Designing a minibinder against Caenorhabditis ribonuclease H

The target is ribonuclease H from Caenorhabditis, possibly just one domain of it. Enzymes of this family cut the RNA strand of RNA-DNA hybrids.

Target sequence: MSNSKHAVINIDGACINQGLSNAKAGYGVHWGENHQNNLSGRVVGDQDNNRGELTGANQALKQVNTTYYPIDFHLESVKPQAASQGYTHVTLRSDSTYVRDAIAGASGFQSASPANRDLMQSIHDLSKGGRMTVHYEHVSGHSGDAGNDAAHRLATEGAKK

Starting binder, 91 residues: DEFFRNLSAEERERYVEEGYAAMKARVAEFGGDPEDALTPEELRKIVGPPGTTLEEVAKRFKERFDEAPPSERHIVQHEFNGFMDVVVKSQ

The predicted pose of the binder on its target:
């Protein structure tokens, strides 16, 4: 029986002028209030809300899968080796069925537009290629959920960058 | 560590160039501003002249980490990760 370490991360996308030629999409990743890992940024590629949510999910999975070298280890007595952060479980909280489908694998690739297959493939690979279990938790948008609201604010700020 | 100590000046410059690129990539990928990462000149000073050991380089990164405000320490960690990726890959 191994020790568990669980991250619960809220994801949202936003798109200003969606459907118009001047659309600007952003993404938000919320780990917690004032958390150093929180992200707010612009979507690369097609500018729409769905791609924002996929971008956020992809970035969150990259963050939890990142390795690090202990900055204070003694190199002469130990060969340098990258270490995992030790997460065993990650829950991505989102209202995006595309995020759900990418994590699950099978139906996500068939249902994605050609423009979003890159992100869905990346999310799938990160969900199945890591040493941790990735969960999806549905959260309805505009439900008053604090974590979802915070992720939405980050996504809206990201779209304006 | 003897491997890194014995690098020529030219080989050390290659580590500076590749390390800088790897640092920027790690910082930018995780939402940081690449301009907050070490410059090549700053990295060159950390890497040092021939004879500088990898342990000395790691110590200099640790000092940078300890001197950074808590809110910025993750940037220094990403910088160190990028540099060490290059070092480990080259071995």
């Amino acid at each position: 029986m191994s020790n568990s370490k669980h991250a619960v991360i809220n994801i949202d996308g936003a798109c200003i002028n969606q459907g118009l030629s001047n659309a600007k999409a952003g993404y938000g990743v919320h780990w917690g209030e004032n958390h150093q890992n929180n992200l707010s940024g612009r979507v690369v590629g097609d500018q729409d809300n769905n791609r924002g949510e996929l971008t956020g999910a992809n970035q969150a999975l990259k963050q939890v899968n990142t390795t690090y070298y202990p900055i204070d280890f003694h190199l002469e007595s130990v060969k340098p080796q990258a270490a995992s952060q030790g997460y065993t479980h990650v829950t991505l909280r989102s209202d995006s069925t595309y995020v759900r489908d990418a994590i699950a694998g099978a139906s996500g690739f068939q249902s994605a537009s050609p423009a979003n297959r890159d992100l869905m493939q990346s999310i799938h690979d990160l969900s199945k290629g890591g040493r941790m279990t990735v969960h999806y938790e549905h959260v309805s948008g505009h439900s008053g959920d604090a974590g979802n609201d915070a992720a939405h604010r980050l996504a809206t700020e990201g779209a304006k960058k | 560590d003897e491997f890194f100590r014995n690098l020529s000046a030219e080989e050390r410059e290659r580590y500076v160039e590749e390390g800088y690129a790897a640092m920027k990539a790690r910082v930018a990928e995780f939402g940081g501003d690449p301009e907050d990462a070490l410059t090549p000149e700053e990295l060159r000073k950390i890497v040092g002249p021939p004879g500088t050991t990898l342990e000395e380089v790691a110590k200099r990164f640790k000092e940078r980490f300890d001197e950074a405000p808590p809110s910025e320490r993750h940037i220094v960690q990403h910088e160190f990760n990028g540099f060490m990726d290059v070092v480990v890959k080259s071995q």

The site centres on a target loop running from T66 to P80, with Q36, N37 and L39 and the helical residues Q59, K62 and Q63 around it. The binder meets it with its second, fourth and fifth helices.

All structures and outcomes here are computed, and none is measured in a laboratory. Edits are always to the binder, and each design is compared with the reference, the best design so far, initially the starting binder.

What does R26->L + V88->I do? R26, in helix 2, hydrogen-bonds to the backbone of target T67, and V88, in helix 5, rests on target Y69.

Result: The design scores far below the reference, with no reliable placement on the target. Leucine cannot make arginine's side-chain bond, but either edit could be responsible.

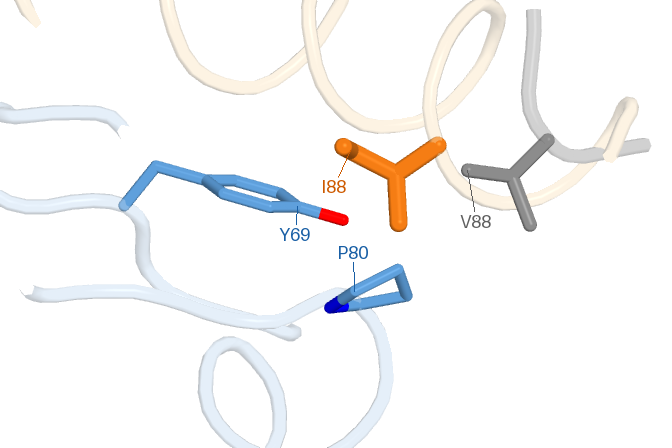
V88->I beside target Y69 and P80, with the old side chain gray, the new one orange and target residues blue. Dashes in these pictures mark polar contacts in a single prediction; the discussion ignores those that don't recur across predictions.

How does Q77->R fare? This helix 5 glutamine hydrogen-bonds to the backbone of target Y69.

Result: Predicted binding is much worse, and the binder's position becomes uncertain. The longer, charged arginine probably cannot reproduce the amide's bonding geometry.

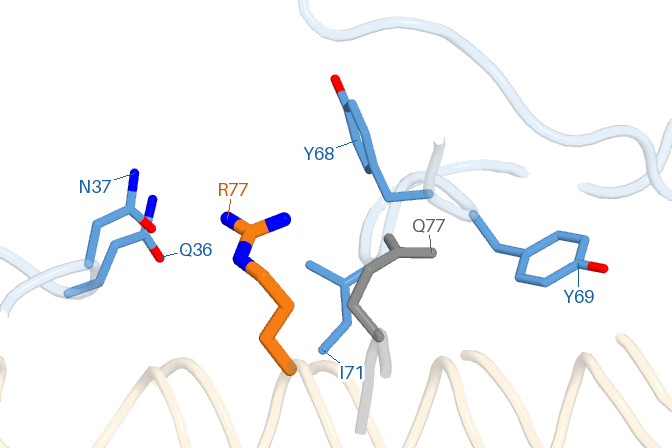
Q77->R among target Q36, N37, Y68, Y69 and I71.

What about P70->L + H74->N, both in helix 5? Binder P70 has no consistent partner, and H74 only grazes target Q36.

Result: This design scores above the reference and replaces it. N74 lies against target Q36 and hydrogen-bonds to its backbone and to N37, while L70 just brushes Q36. Binder H78 gains contact with target T66, and binder E29 leaves target K62. The small amide seems suited to this polar loop, though neither edit is tested alone.

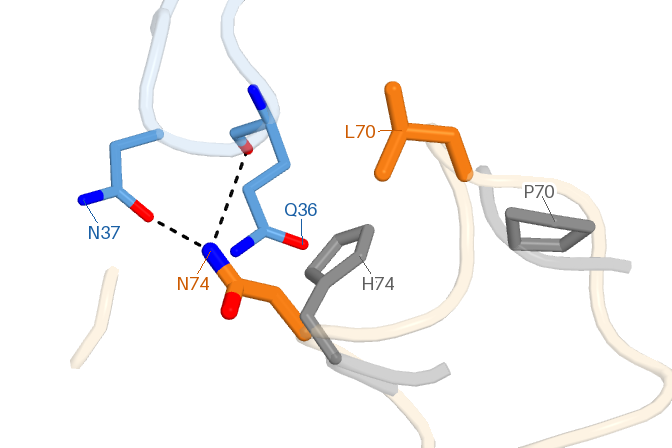
H74->N and P70->L near target Q36 and N37.

What follows from F30->A + N81->V? F30, in helix 2, lies against target N37, Q63 and T66. N81, in helix 5, bonds to the backbone of target T67 and Y69 and touches Y68 and Y69.

Result: The score drops far below the reference, leaving no trustworthy pose. Losing the broad ring, the bonding amide or both could explain it.

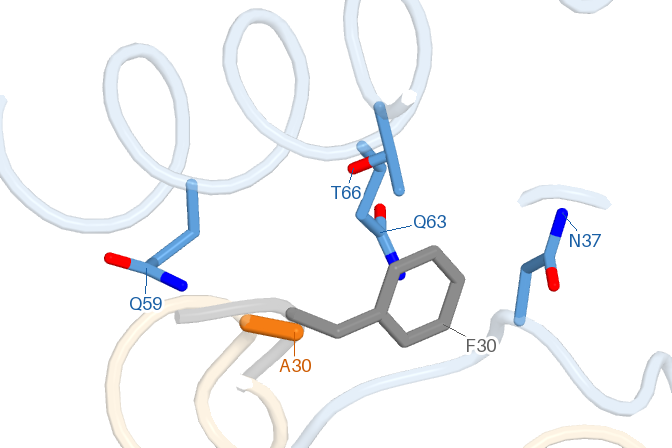
F30->A, overlaid on the reference pose, with target N37, Q59, Q63 and T66.

How does N81->S + D85->E compare? N81 holds the backbone of target T67 and Y69, and D85, a helical turn away, hydrogen-bonds to Y69.

Result: It is predicted to bind far worse, with no dependable arrangement. Both residues stay polar but change length, suggesting that reach matters for at least one.

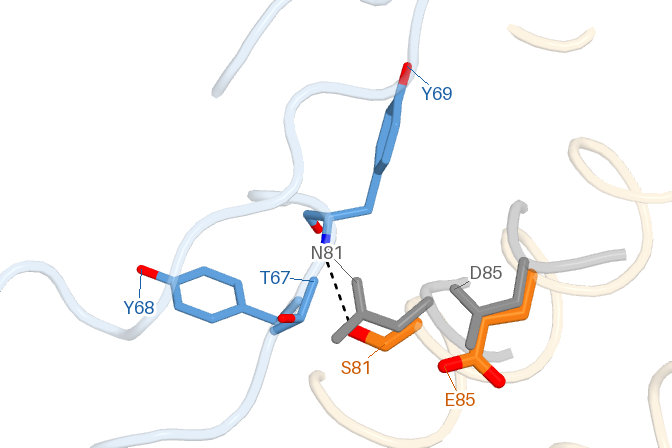
N81->S and D85->E beside target T67, Y68 and Y69.

What happens with G32->L? This glycine, in the loop after helix 2, makes no regular contact with the target.

Result: The design is predicted to bind far better and becomes the reference, keeping L70 and N74. L32 settles against target L39, on a strand. Pairing these leucines probably buries nonpolar surface that glycine cannot cover.

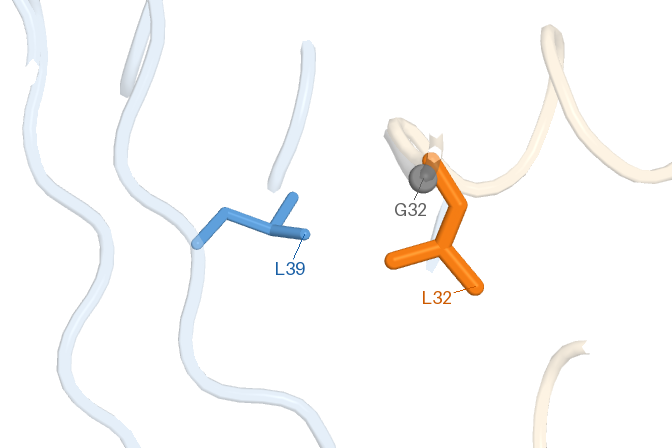
G32->L next to target L39.

What is the effect of M84->A? This helix 5 methionine nestles against target Y69, F73 and P80.

Result: It scores far below the reference and cannot be placed with confidence. Alanine likely leaves a gap in the hydrophobic cluster that flexible methionine fills.

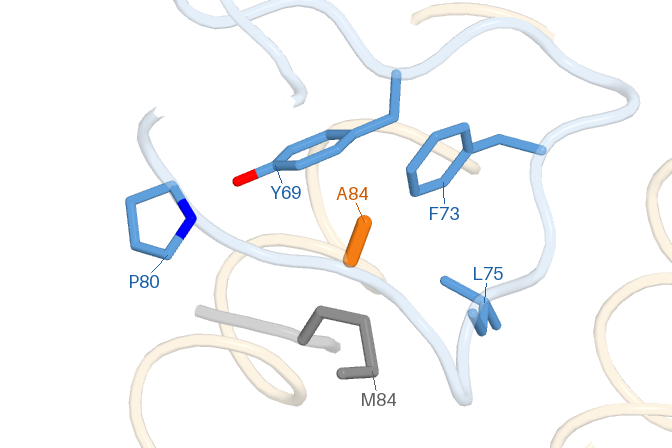
M84->A with target Y69, F73, L75 and P80.

Where does E29->K lead? E29, in helix 2, makes a backbone hydrogen bond with target Q59.

Result: Predicted binding falls steeply, and no clear pose emerges. The backbone bond does not explain this, although a lysine might be repelled by nearby target K62.

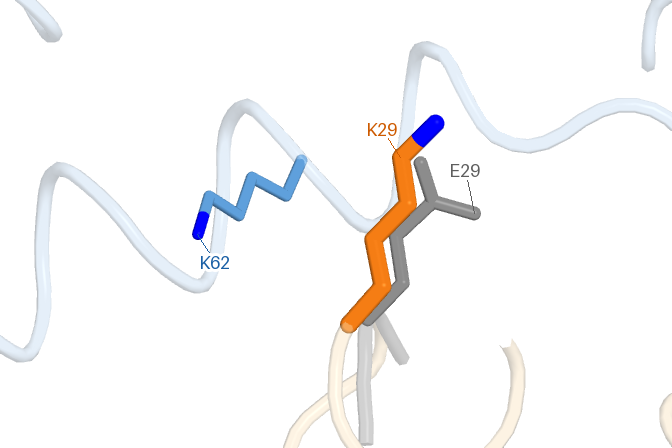
E29->K, overlaid on the reference pose, near target K62.

What comes of D1->Y + F61->W? D1, at the binder's N-terminus, skims target L75, and F61, in helix 4, lightly touches target I71.

Result: The design scores below the reference. Y1 rests on target L75 and P80, W61 still only skims I71, and binder F30 loses its backbone bond to target Q59. The added bulk may nudge the binder, but the edits cannot be separated.

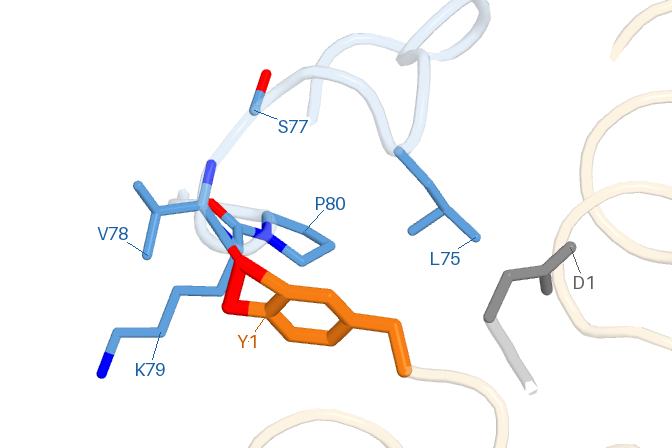
D1->Y beside target L75, S77, V78, K79 and P80.

How does E55->L + Q77->R turn out? E55, in helix 4, lies against target L75. Q77 touches target Y68 and bonds to the Y69 backbone.

Result: It is predicted to bind much worse, and the binder shifts. L55 meets target E76 and S77, while R77 merely grazes target Q36. Some new contacts form, but binder K62, F65 and F80 lose target D72, I71 and F73, respectively. Given its earlier showing alone, R77 is the likelier cause.

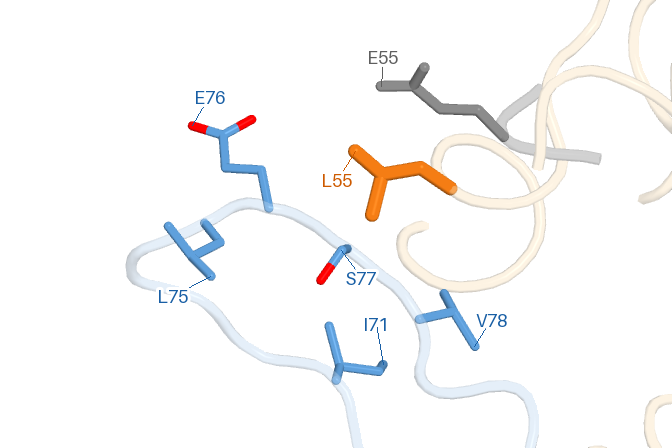
E55->L with target I71, L75, E76, S77 and V78.

What does E29->D change? E29 has its backbone bond with target Q59, and aspartate keeps the charge on a shorter side chain.

Result: The score is far below the reference, with no settled pose. Since both lysine and aspartate fare poorly, charge alone is not the explanation. Glutamate's length or helix preference may also count, but the contacts leave this open.

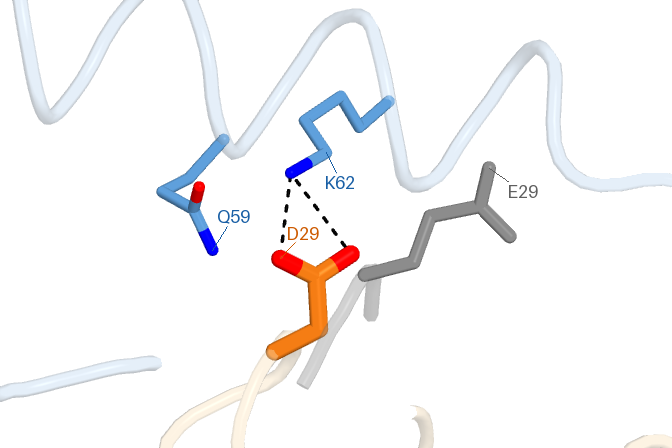
E29->D near target Q59 and K62.

And R26->N + N81->D? R26 now bonds to both the backbone and side chain of target T67, while N81 bonds to the backbone of target T67 and Y69.

Result: Predicted binding is far weaker, and the placement is unreliable. Asparagine lacks arginine's reach and aspartate lacks asparagine's donor group, so either could undo the hold on this loop.

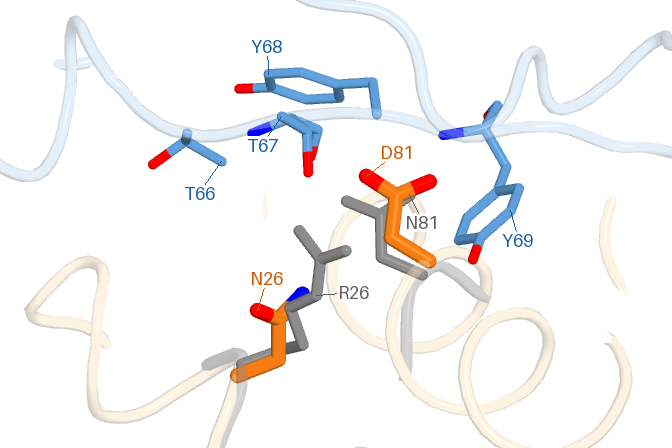
N81->D and R26->N, overlaid on the reference pose, with target T66, T67, Y68 and Y69.

What does R26->H do on its own? It replaces the arginine bonded to target T67 with a shorter polar ring.

Result: This scores far below the reference. H26 keeps no lasting target contact. Binder E29 and F30 pick up target K62, but F30 and N74 lose target N37, and N81 no longer rests against target Y69. Arginine's long reach apparently helps seat the wider interface.

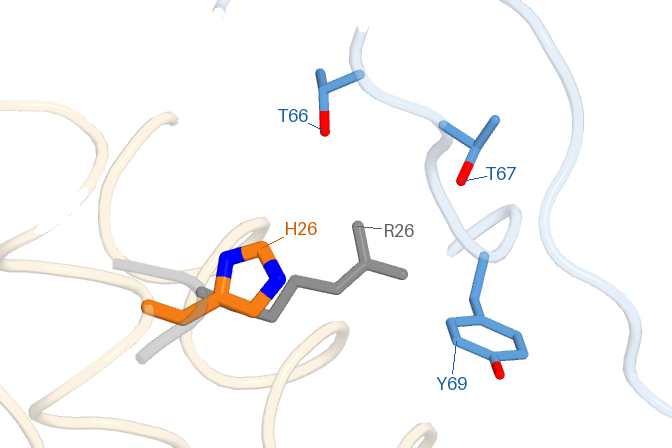
R26->H beside target T66, T67 and Y69.

How does V88->L perform? V88 sits against target Y69 and P80.

Result: The design is predicted to bind far worse and has no convincing pose. Leucine is also nonpolar, so size or shape is the likely issue, as it may be for isoleucine earlier.

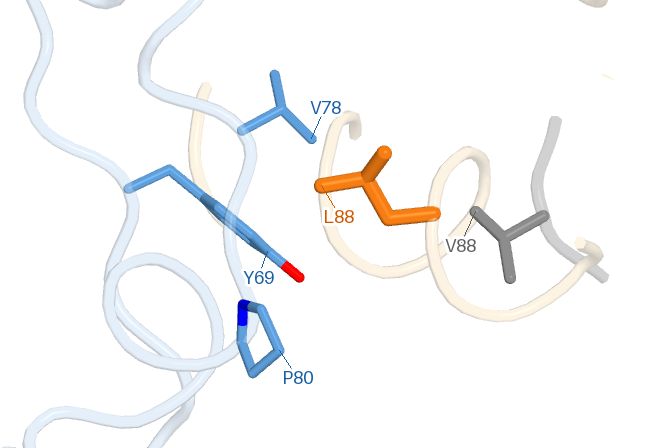
V88->L with target Y69, V78 and P80.

What happens with Q77->G? Q77 leans on target Y68 and bonds to the Y69 backbone.

Result: It lands far below the reference, its position unresolved. Glycine removes the side chain and may loosen the helix. Together with the arginine results, this suggests a need for glutamine's particular length and amide.

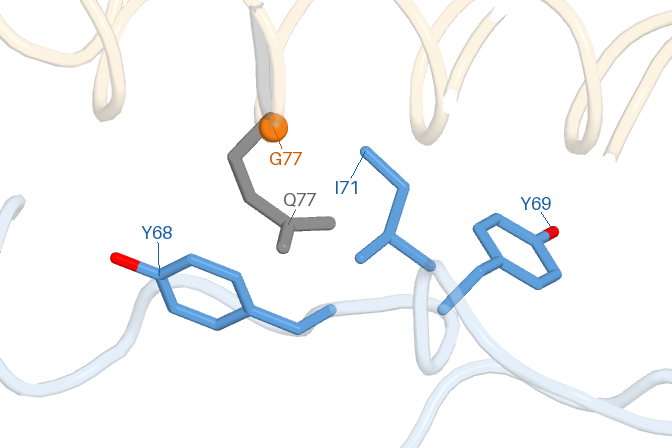
Q77->G, overlaid on the reference pose, with target Y68, Y69 and I71.

What about F61->H + Q91->L? F61 brushes target I71, and Q91, at the binder's C-terminus, has no stable partner.

Result: Predicted binding is much worse. L91 reaches target P80, H61 still brushes I71, and binder F30 gains target L39 and K62. However, binder R26 loses its bond to the T67 side chain of the target, and binder F30 and N74 lose target N37. F61 may support the binder's own core, though neither of its replacements is tested alone.

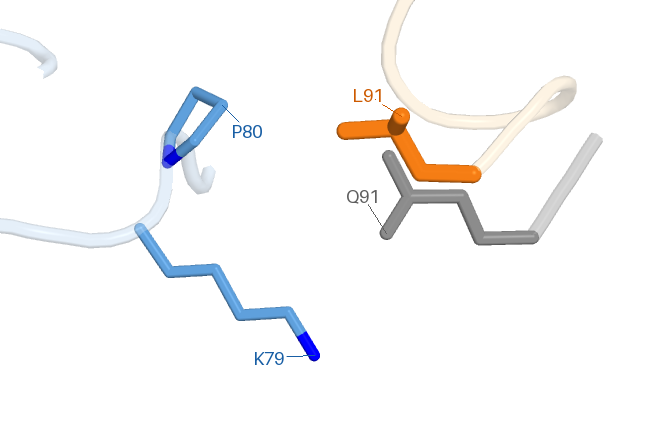
Q91->L near target K79 and P80.

The best design overall carries G32->L + P70->L + H74->N. It is predicted to bind far better than the start, with a confidently modelled interface.

Final sequence: DEFFRNLSAEERERYVEEGYAAMKARVAEFGLDPEDALTPEELRKIVGPPGTTLEEVAKRFKERFDEAPLSERNIVQHEFNGFMDVVVKSQ

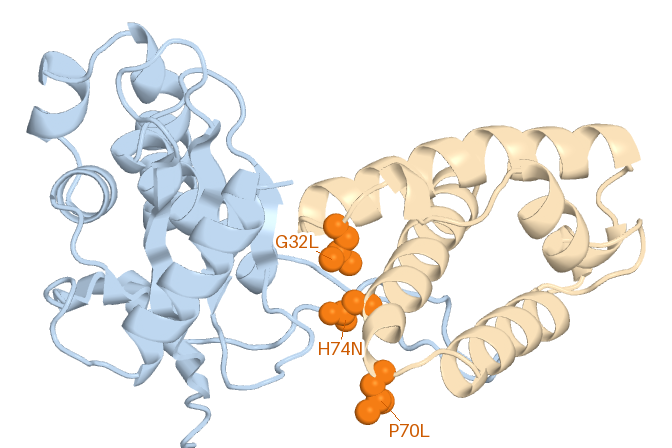
The final complex, with the target pale blue, the binder pale orange and the side chains changed from the start as orange spheres.

What does this target want from a binder? The predictions favor precisely sized polar groups along target T67 to Y69: a long arginine at binder position 26, amides at 77 and 81, and aspartate at 85. They also favor glutamate at 29 and, jointly with L70, a small amide at 74 facing target Q36 and N37.

For nonpolar contacts, they favor methionine at 84 and compact valine at 88 against target Y69 and P80, and leucine at 32 against target L39. Binder F30, F65 and F80 add aromatic packing. The case for F30, N81 and D85 rests on contacts and paired edits, and F65 and F80 are never edited.

The predictions argue against shortening R26 or M84, enlarging V88, or replacing E29 or Q77, and even the conservative swaps tried at 29 and 88 are costly. Extra contacts at the binder's ends bring no net predicted gain in designs that also alter F61 and lose existing hydrogen bonds.